The target is cytochrome c oxidase assembly factor 6 from Mesangiospermae.

Target sequence: MMPDVLAKGRASCYKARDAFYACLEKESDKKPTEIATVGLLYPSECKKSRAEFVNRCRPTWVKHFDRQYCARRRVQRLLDSDGSRRGPLSIPESSNPKP

Starting minibinder sequence: GRVVTVTVVIEGVLVTLLMLVDENGRAVIFHFIERRDSRDRIHAVVVTDDEVDAIIRLTEEVERHGWSDREIRRRMRRLARRIARRVAREARAQ

Folding the sequences together gives this model.
Amino acid sequence: MMPDVLAKGRASCYKARDAFYACLEKESDKKPTEIATVGLLYPSECKKSRAEFVNRCRPTWVKHFDRQYCARRRVQRLLDSDGSRRGPLSIPESSNPKP
Amino acid sequence: GRVVTVTVVIEGVLVTLLMLVDENGRAVIFHFIERRDSRDRIHAVVVTDDEVDAIIRLTEEVERHGWSDREIRRRMRRLARRIARRVAREARAQ
Repeated sequence: MMPDVLAKGRASCYKARDAFYACLEKESDKKPTEIATVGLLYPSECKKSRAEFVNRCRPTWVKHFDRQYCARRRVQRLLDSDGSRRGPLSIPESSNPKP
Repeated sequence: GRVVTVTVVIEGVLVTLLMLVDENGRAVIFHFIERRDSRDRIHAVVVTDDEVDAIIRLTEEVERHGWSDREIRRRMRRLARRIARRVAREARAQ
């Protein structure tokens, strides 16, 4: 059997995806001047990681991941407004197992 | 908003799909897939590109058709069973 070339390409997409959203968490105090899909905004500090993410993933996947991120953030805001919760909501990333 | 969840277990493969549908009918879906072996050890599972596409397409269909929770659950279960059977087949082949 041939090696799973698609799995390797998917790993590149997921790595770029994770890097972009990590940048959003790191730069959460910056003004979000850039427009992505589905109403997601991001700061100019994350333009490079966004470009990599968009370049390495199928467009429908990028939109899907942006929607997931927005949904998780909305839930996190609700939990934070309830008081003493700590840290960001854990991301249930069962779709991409860690090495 | 609405939350629809299904879980399917086939031959030690557990597939959970969770969908959020907001007031405007926009949908987002999450998936969690794991395989438990005969010693009850858990192995994370990678979905195929076609399975990711099918999962995404399901949200687009929900947005287009405006299905009830029952119809959404039925279609999510069908997809989850398809994924679980594929994972189980690959595990048997190893």

All complexes described here are computer models, and every binding outcome is a prediction drawn from them, not a measurement.

V46F is predicted to be neutral against the starting design, which stays as the reference. In the binder's loop, Val46 rests against target Arg10, whereas the larger phenylalanine lies against target Pro97. One packing contact appears to replace another of similar worth.

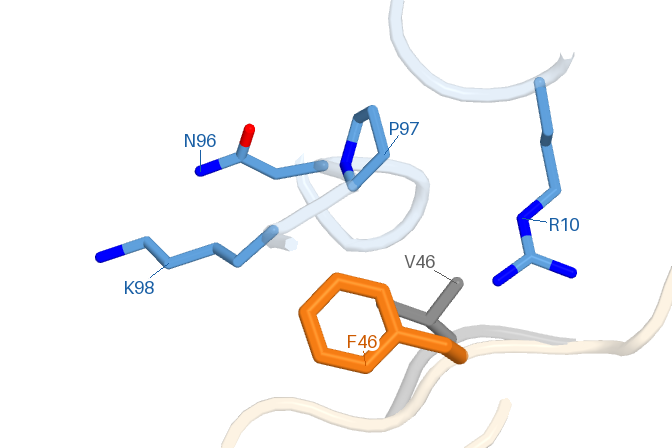
V46F near target Arg10 and Pro97, with the old binder laid onto the new pose; in close-ups the old side chain is gray, the new one orange and target residues blue. These views use one predicted model apiece and draw its polar contacts as dashes; the text goes by what most predictions agree on, which may be fewer bonds.

L20F+I56V scores below the reference. Binder Leu20 in strand 2 only grazes target Ala71, while Ile56 in helix 1 sits against target Trp61 and His64. The variant cannot be placed reliably on the target. Valine may be too short to cover those rings, though the added bulk at position 20 could also be responsible.

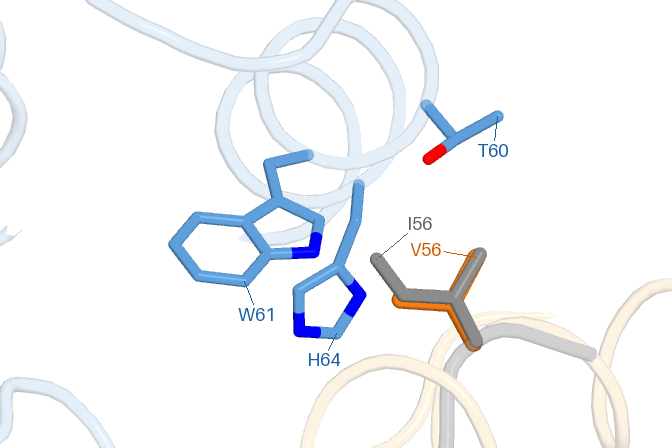
I56V beside target Thr60, Trp61 and His64.

F32N+E63W is predicted to weaken binding. Binder Phe32 in strand 3 has only marginal contact with target Ser94, but Glu63 in helix 1 forms a salt bridge with target Arg67. Tryptophan cannot supply that negative charge, a plausible cause of the drop. With paired swaps and no dependable pose, the cause remains open.

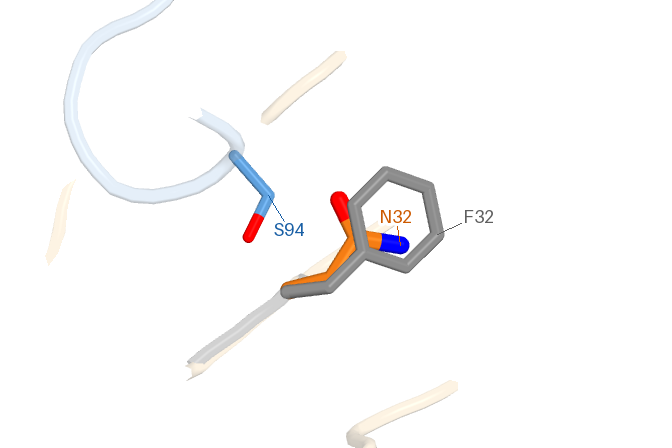
F32N near target Ser94, with the variant laid onto the earlier design's pose.

F30Q+T48E is predicted to be strongly deleterious. Binder Phe30 in strand 3 lies across target Gln68, Ala71 and Arg72, while loop residue Thr48 just brushes target Arg10. The variant's placement is uncertain. Glutamine probably substitutes poorly for a flat, nonpolar ring on this helical surface, although the new glutamate may contribute too.

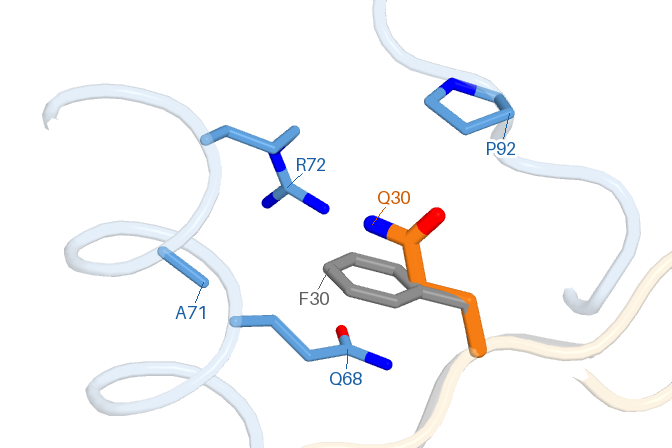
F30Q among target Gln68, Ala71, Arg72 and Pro92, with the variant laid onto the earlier pose.

A27D+V45T gives a much poorer predicted binder. Binder Ala27 in strand 3 makes a backbone hydrogen bond to target Arg67, and loop residue Val45 scarcely reaches target Pro97. No trustworthy pose emerges. Aspartate might seem a good partner for arginine, but it is generally unfavorable in strands and may disturb the backbone geometry here.

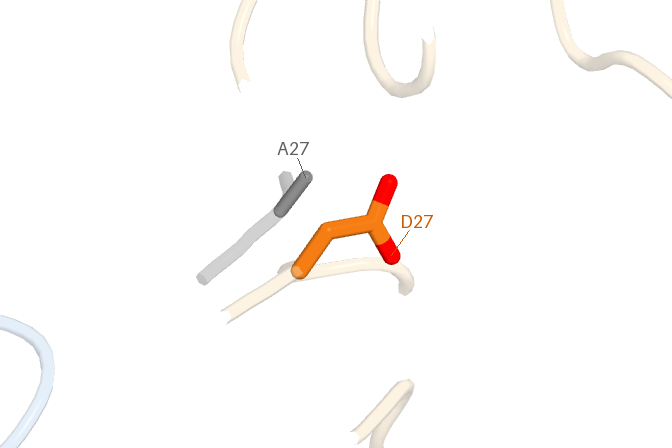
A27D, with no target residue close enough to be drawn.

V46E is predicted to strengthen binding greatly and becomes the reference. Binder Val46 leans on target Arg10, whereas Glu46 makes only glancing contact with it, so direct contacts do not explain the gain. A negative charge near the arginine may provide an attraction that neither valine nor phenylalanine offers.

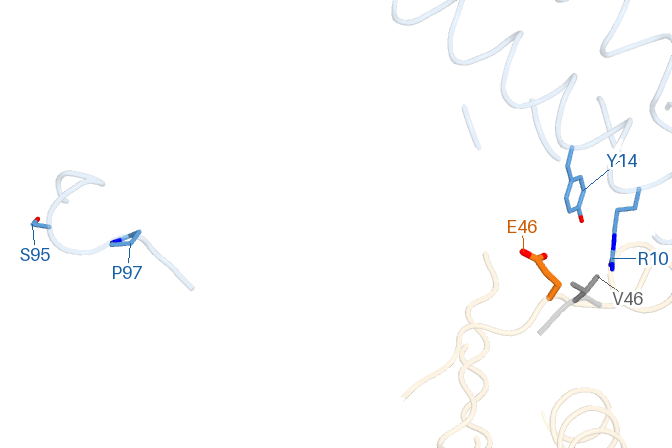
V46E with target Arg10, Tyr14, Ser95 and Pro97.

T48D, made with Glu46 in place, scores far below the reference. Both the old and new loop residues hardly touch target Arg10, yet the binder shifts and its Glu46 comes to rest against target Tyr14. These contacts leave the loss unexplained, but extra negative charge evidently does not help everywhere in this loop.

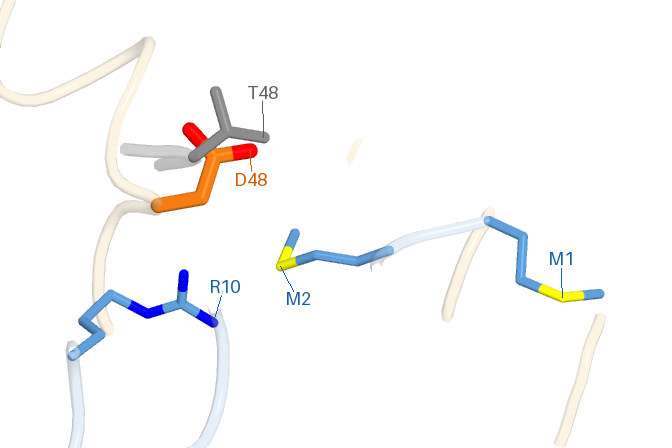
T48D near target Met1, Met2 and Arg10.

D49K+I56A is predicted to weaken binding severely. In helix 1, binder Asp49 forms a salt bridge with target Arg10 and touches Trp61, while binder Ile56 covers target Trp61 and His64. The variant has no reliable pose. Lysine would likely repel the arginine, and alanine removes most of a nonpolar side chain, so either swap could be costly.

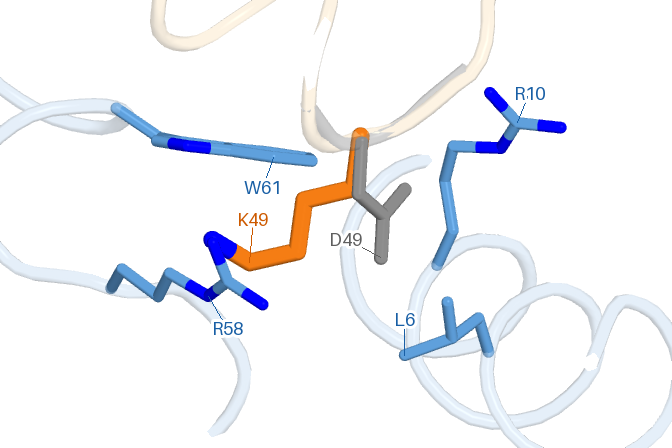
D49K near target Arg10, Arg58 and Trp61, with the variant laid onto the earlier pose.

With V28E+V52Y, the design falls far below the reference. Binder Val28 in strand 3 nestles against target Arg67 and Gln68, and Val52 in helix 1 meets target Trp61. The new arrangement is too uncertain to read. Glutamate may sacrifice compact packing along the strand, or the rigid tyrosine ring may crowd the tryptophan.

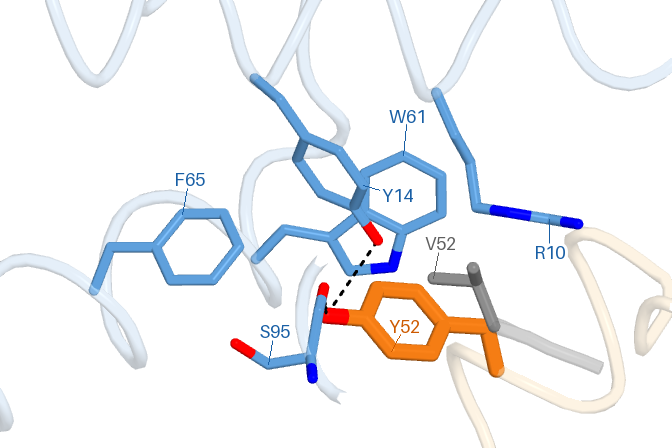
V52Y among target Tyr14, Trp61 and Phe65.

A27K+F30L is predicted to be deleterious. Binder Leu30 retains the phenylalanine's contacts with target Gln68, Ala71 and Arg72, but Lys27 loses the backbone hydrogen bond to target Arg67. As the binder shifts, its Val47 loses a backbone hydrogen bond to target Arg10, and its Glu63 loses the salt bridge to Arg67. New contacts from binder Arg26, Glu46 and Val52 to target Arg67, Arg17 and Phe65, respectively, apparently fail to compensate.

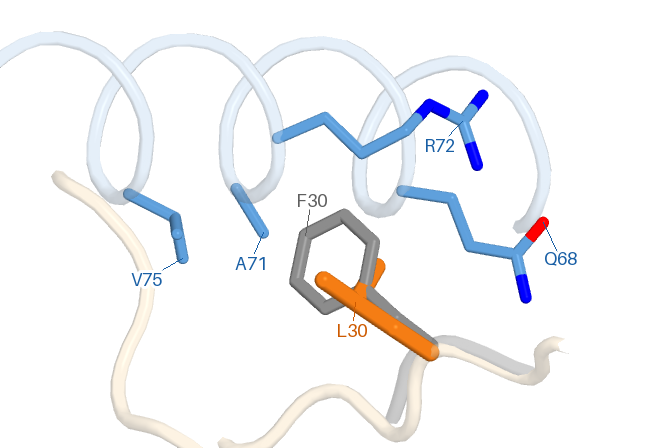
F30L beside target Gln68, Ala71, Arg72 and Val75, with the old binder laid onto the new pose.

I29Q+I55L is a far poorer predicted binder. In strand 3, binder Gln29 keeps the backbone hydrogen bond to target Gln68 and adds contact with His64. In helix 1, binder Ile55 skims that histidine, while Leu55 has no consistent target partner. Such small differences do not explain the drop; the binder's own packing may suffer.

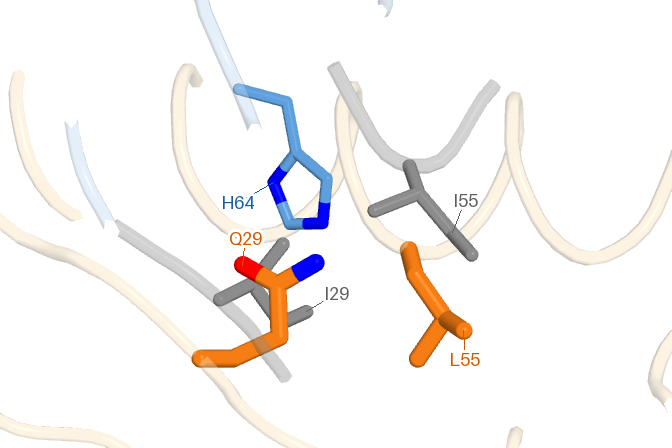
I29Q+I55L around target His64.

F32R+V52M is predicted to be beneficial, and both swaps are carried forward. Where binder Val52 reaches only target Trp61, Met52 also reaches Tyr14 and Phe65, and binder Glu46 gains contact with Tyr14. Position 32 has no persistent target contact in either model. The long, flexible methionine seems to suit this aromatic cluster, although its effect is not isolated.

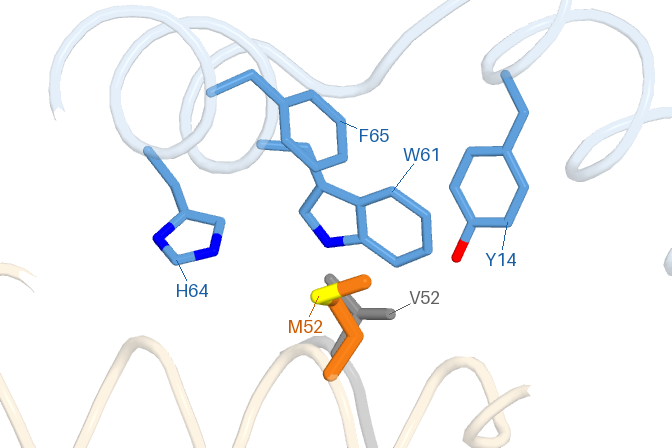
V52M with target Tyr14, Trp61, His64 and Phe65.

For I29V+F30L, predicted binding is much weaker. Binder Val29 preserves the backbone hydrogen bond to target Gln68, and Leu30 still meets target Gln68 and Arg72 but no longer Ala71. The pose moves, breaking a salt bridge that binder Glu46 makes with target Arg10 in the current reference. Shrinking these neighboring side chains may alter how the strand sits.

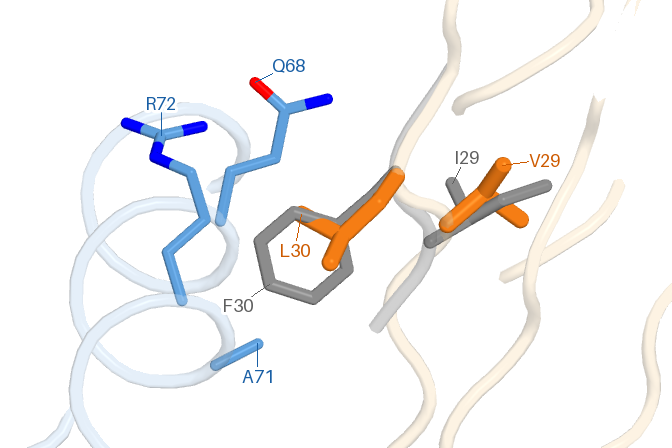
I29V+F30L near target Gln68, Ala71 and Arg72, with the old binder laid onto the new pose.

T5N+V47L scores above the reference and replaces it. Binder position 5 in strand 1 makes no lasting target contact before or after. In the loop, Val47 only brushes target Arg10 in the outgoing reference, while Leu47 makes the backbone hydrogen bond seen in the starting design. Leucine may help indirectly by positioning the loop, though a contribution from Asn5 cannot be excluded.

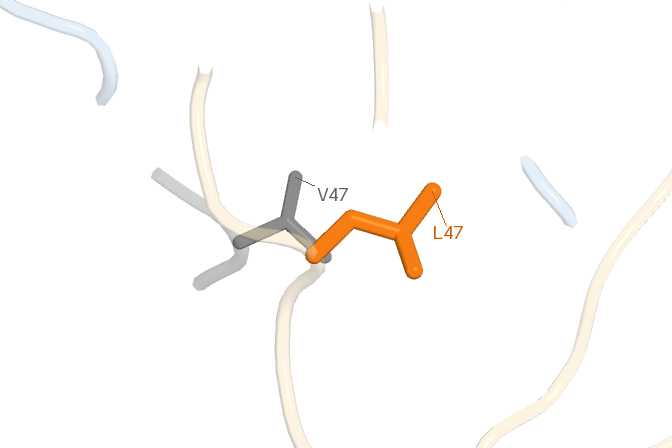
V47L, with no target residue near enough to be drawn.

F30L+H31F is predicted to be highly deleterious. In the reference, binder Phe30 contacts target Ile91 and Pro92 as well as Gln68, Ala71 and Arg72. Its strand neighbor His31 hydrogen bonds to the backbone of target Ser94. The variant finds no convincing pose. Phenylalanine cannot reproduce the histidine's side-chain hydrogen bond, and leucine may be too small to span the target's helix and loop.

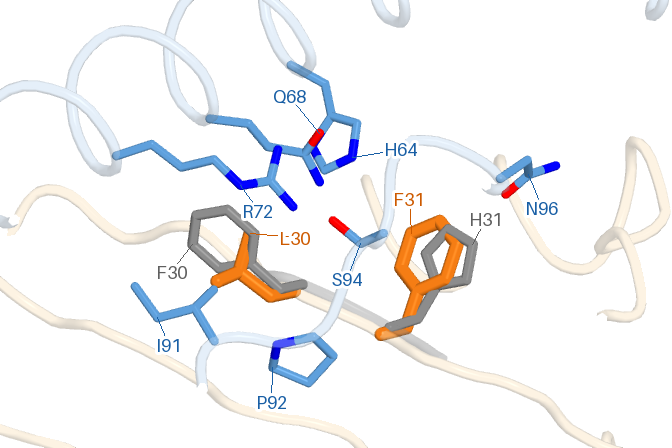
F30L+H31F near target Gln68, Arg72, Ile91, Pro92 and Ser94, with the variant laid onto the earlier pose.

D49M+D53H scores far below the reference. In helix 1, binder Asp49 forms salt bridges with target Arg10 and Arg58, and binder Asp53 pairs with Arg58 and hydrogen bonds to target Trp61. Met49 keeps the packing against Arg10 and Trp61, and His53 still bonds to Trp61, but the salt bridges vanish. The binder also shifts, gaining contact with target Arg74 and Val75 while its Phe30 leaves Arg72 and Ile91. Lost charge pairing is the likeliest cause.

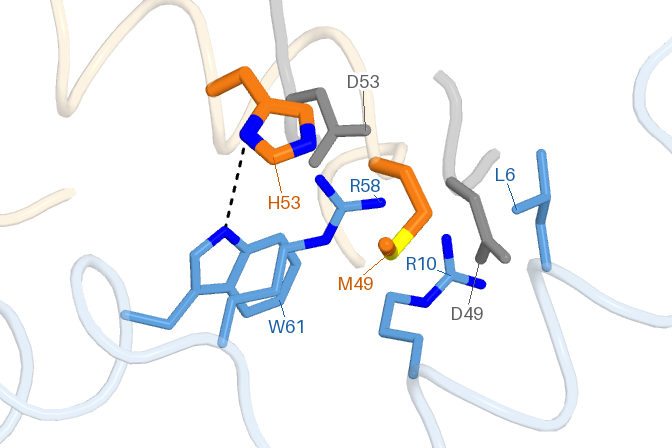
D49M+D53H with target Leu6, Arg10, Arg58 and Trp61.

R32K leaves predicted binding about the same and is not kept. Binder Arg32 rests on target Pro92 in the current reference, whereas lysine only skims Pro92, Glu93 and Ser95. The arginine's packing therefore seems to contribute little.

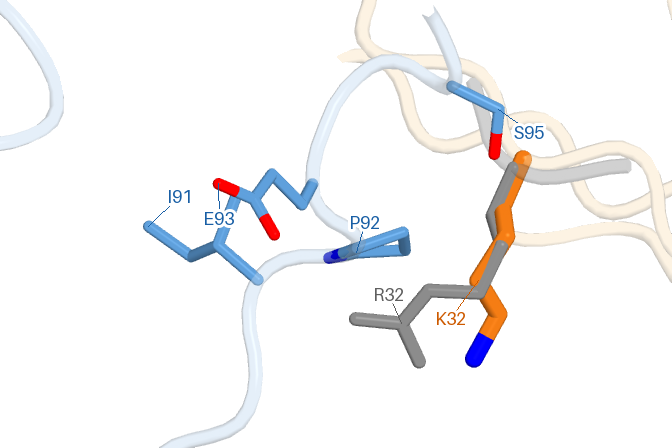
R32K near target Ile91, Pro92, Glu93 and Ser95.

R32Y is predicted to be neutral, so Arg32 stays in the binder. Tyrosine exchanges contact with target Pro92 for contact with Ser94. Since an uncharged ring does about as well as either basic residue, this position appears not to need a positive charge.

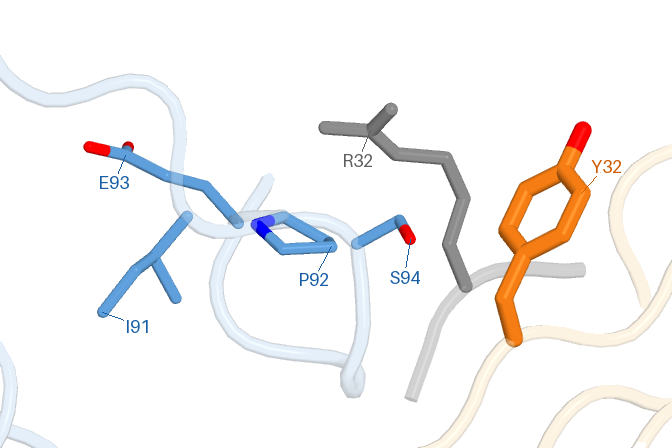
R32Y near target Ile91, Pro92, Glu93 and Ser94.

The best design overall carries T5N+F32R+V46E+V47L+V52M. It is a far better predicted binder than the starting design, and its interface is modeled with confidence.

Final sequence: GRVVNVTVVIEGVLVTLLMLVDENGRAVIFHRIERRDSRDRIHAVELTDDEMDAIIRLTEEVERHGWSDREIRRRMRRLARRIARRVAREARAQ

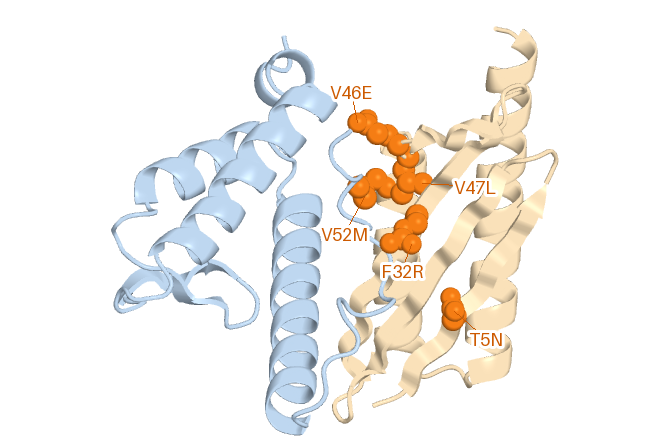
The final complex, with the target pale blue, the binder pale orange and side chains that differ from the start as orange spheres.

The predictions favor a binder that offers well-placed acidic side chains to the target's arginines. Binder Glu46 and Asp49 pair with target Arg10, Asp49 and Asp53 with target Arg58, and Glu63 with target Arg67. Glu46 has the clearest support, because its large gain comes from a single swap. The target's aromatic patch appears to prefer sizable, nonaromatic hydrophobic residues, with binder Met52 against Tyr14, Trp61 and Phe65, and binder Ile56 against Trp61 and His64.

Along strand 3, the favored arrangement keeps backbone hydrogen bonds from binder Ala27 and Ile29 to target Arg67 and Gln68, with compact Val28 between them. The ring of binder Phe30 spans the target's helix and loop, and His31 supplies a polar bond to target Ser94. In the binder's loop, Leu47 accompanies a backbone bond to target Arg10. Binder position 32 is permissive, accepting arginine, lysine or tyrosine.

The predictions argue against aspartate at binder position 48. They also disfavor variants that remove the acidic contacts of helix 1, shorten Ile56, put a charge at 27 or 28, or replace Ile29, Phe30 or His31, although those warnings rest on paired swaps whose individual effects are unresolved.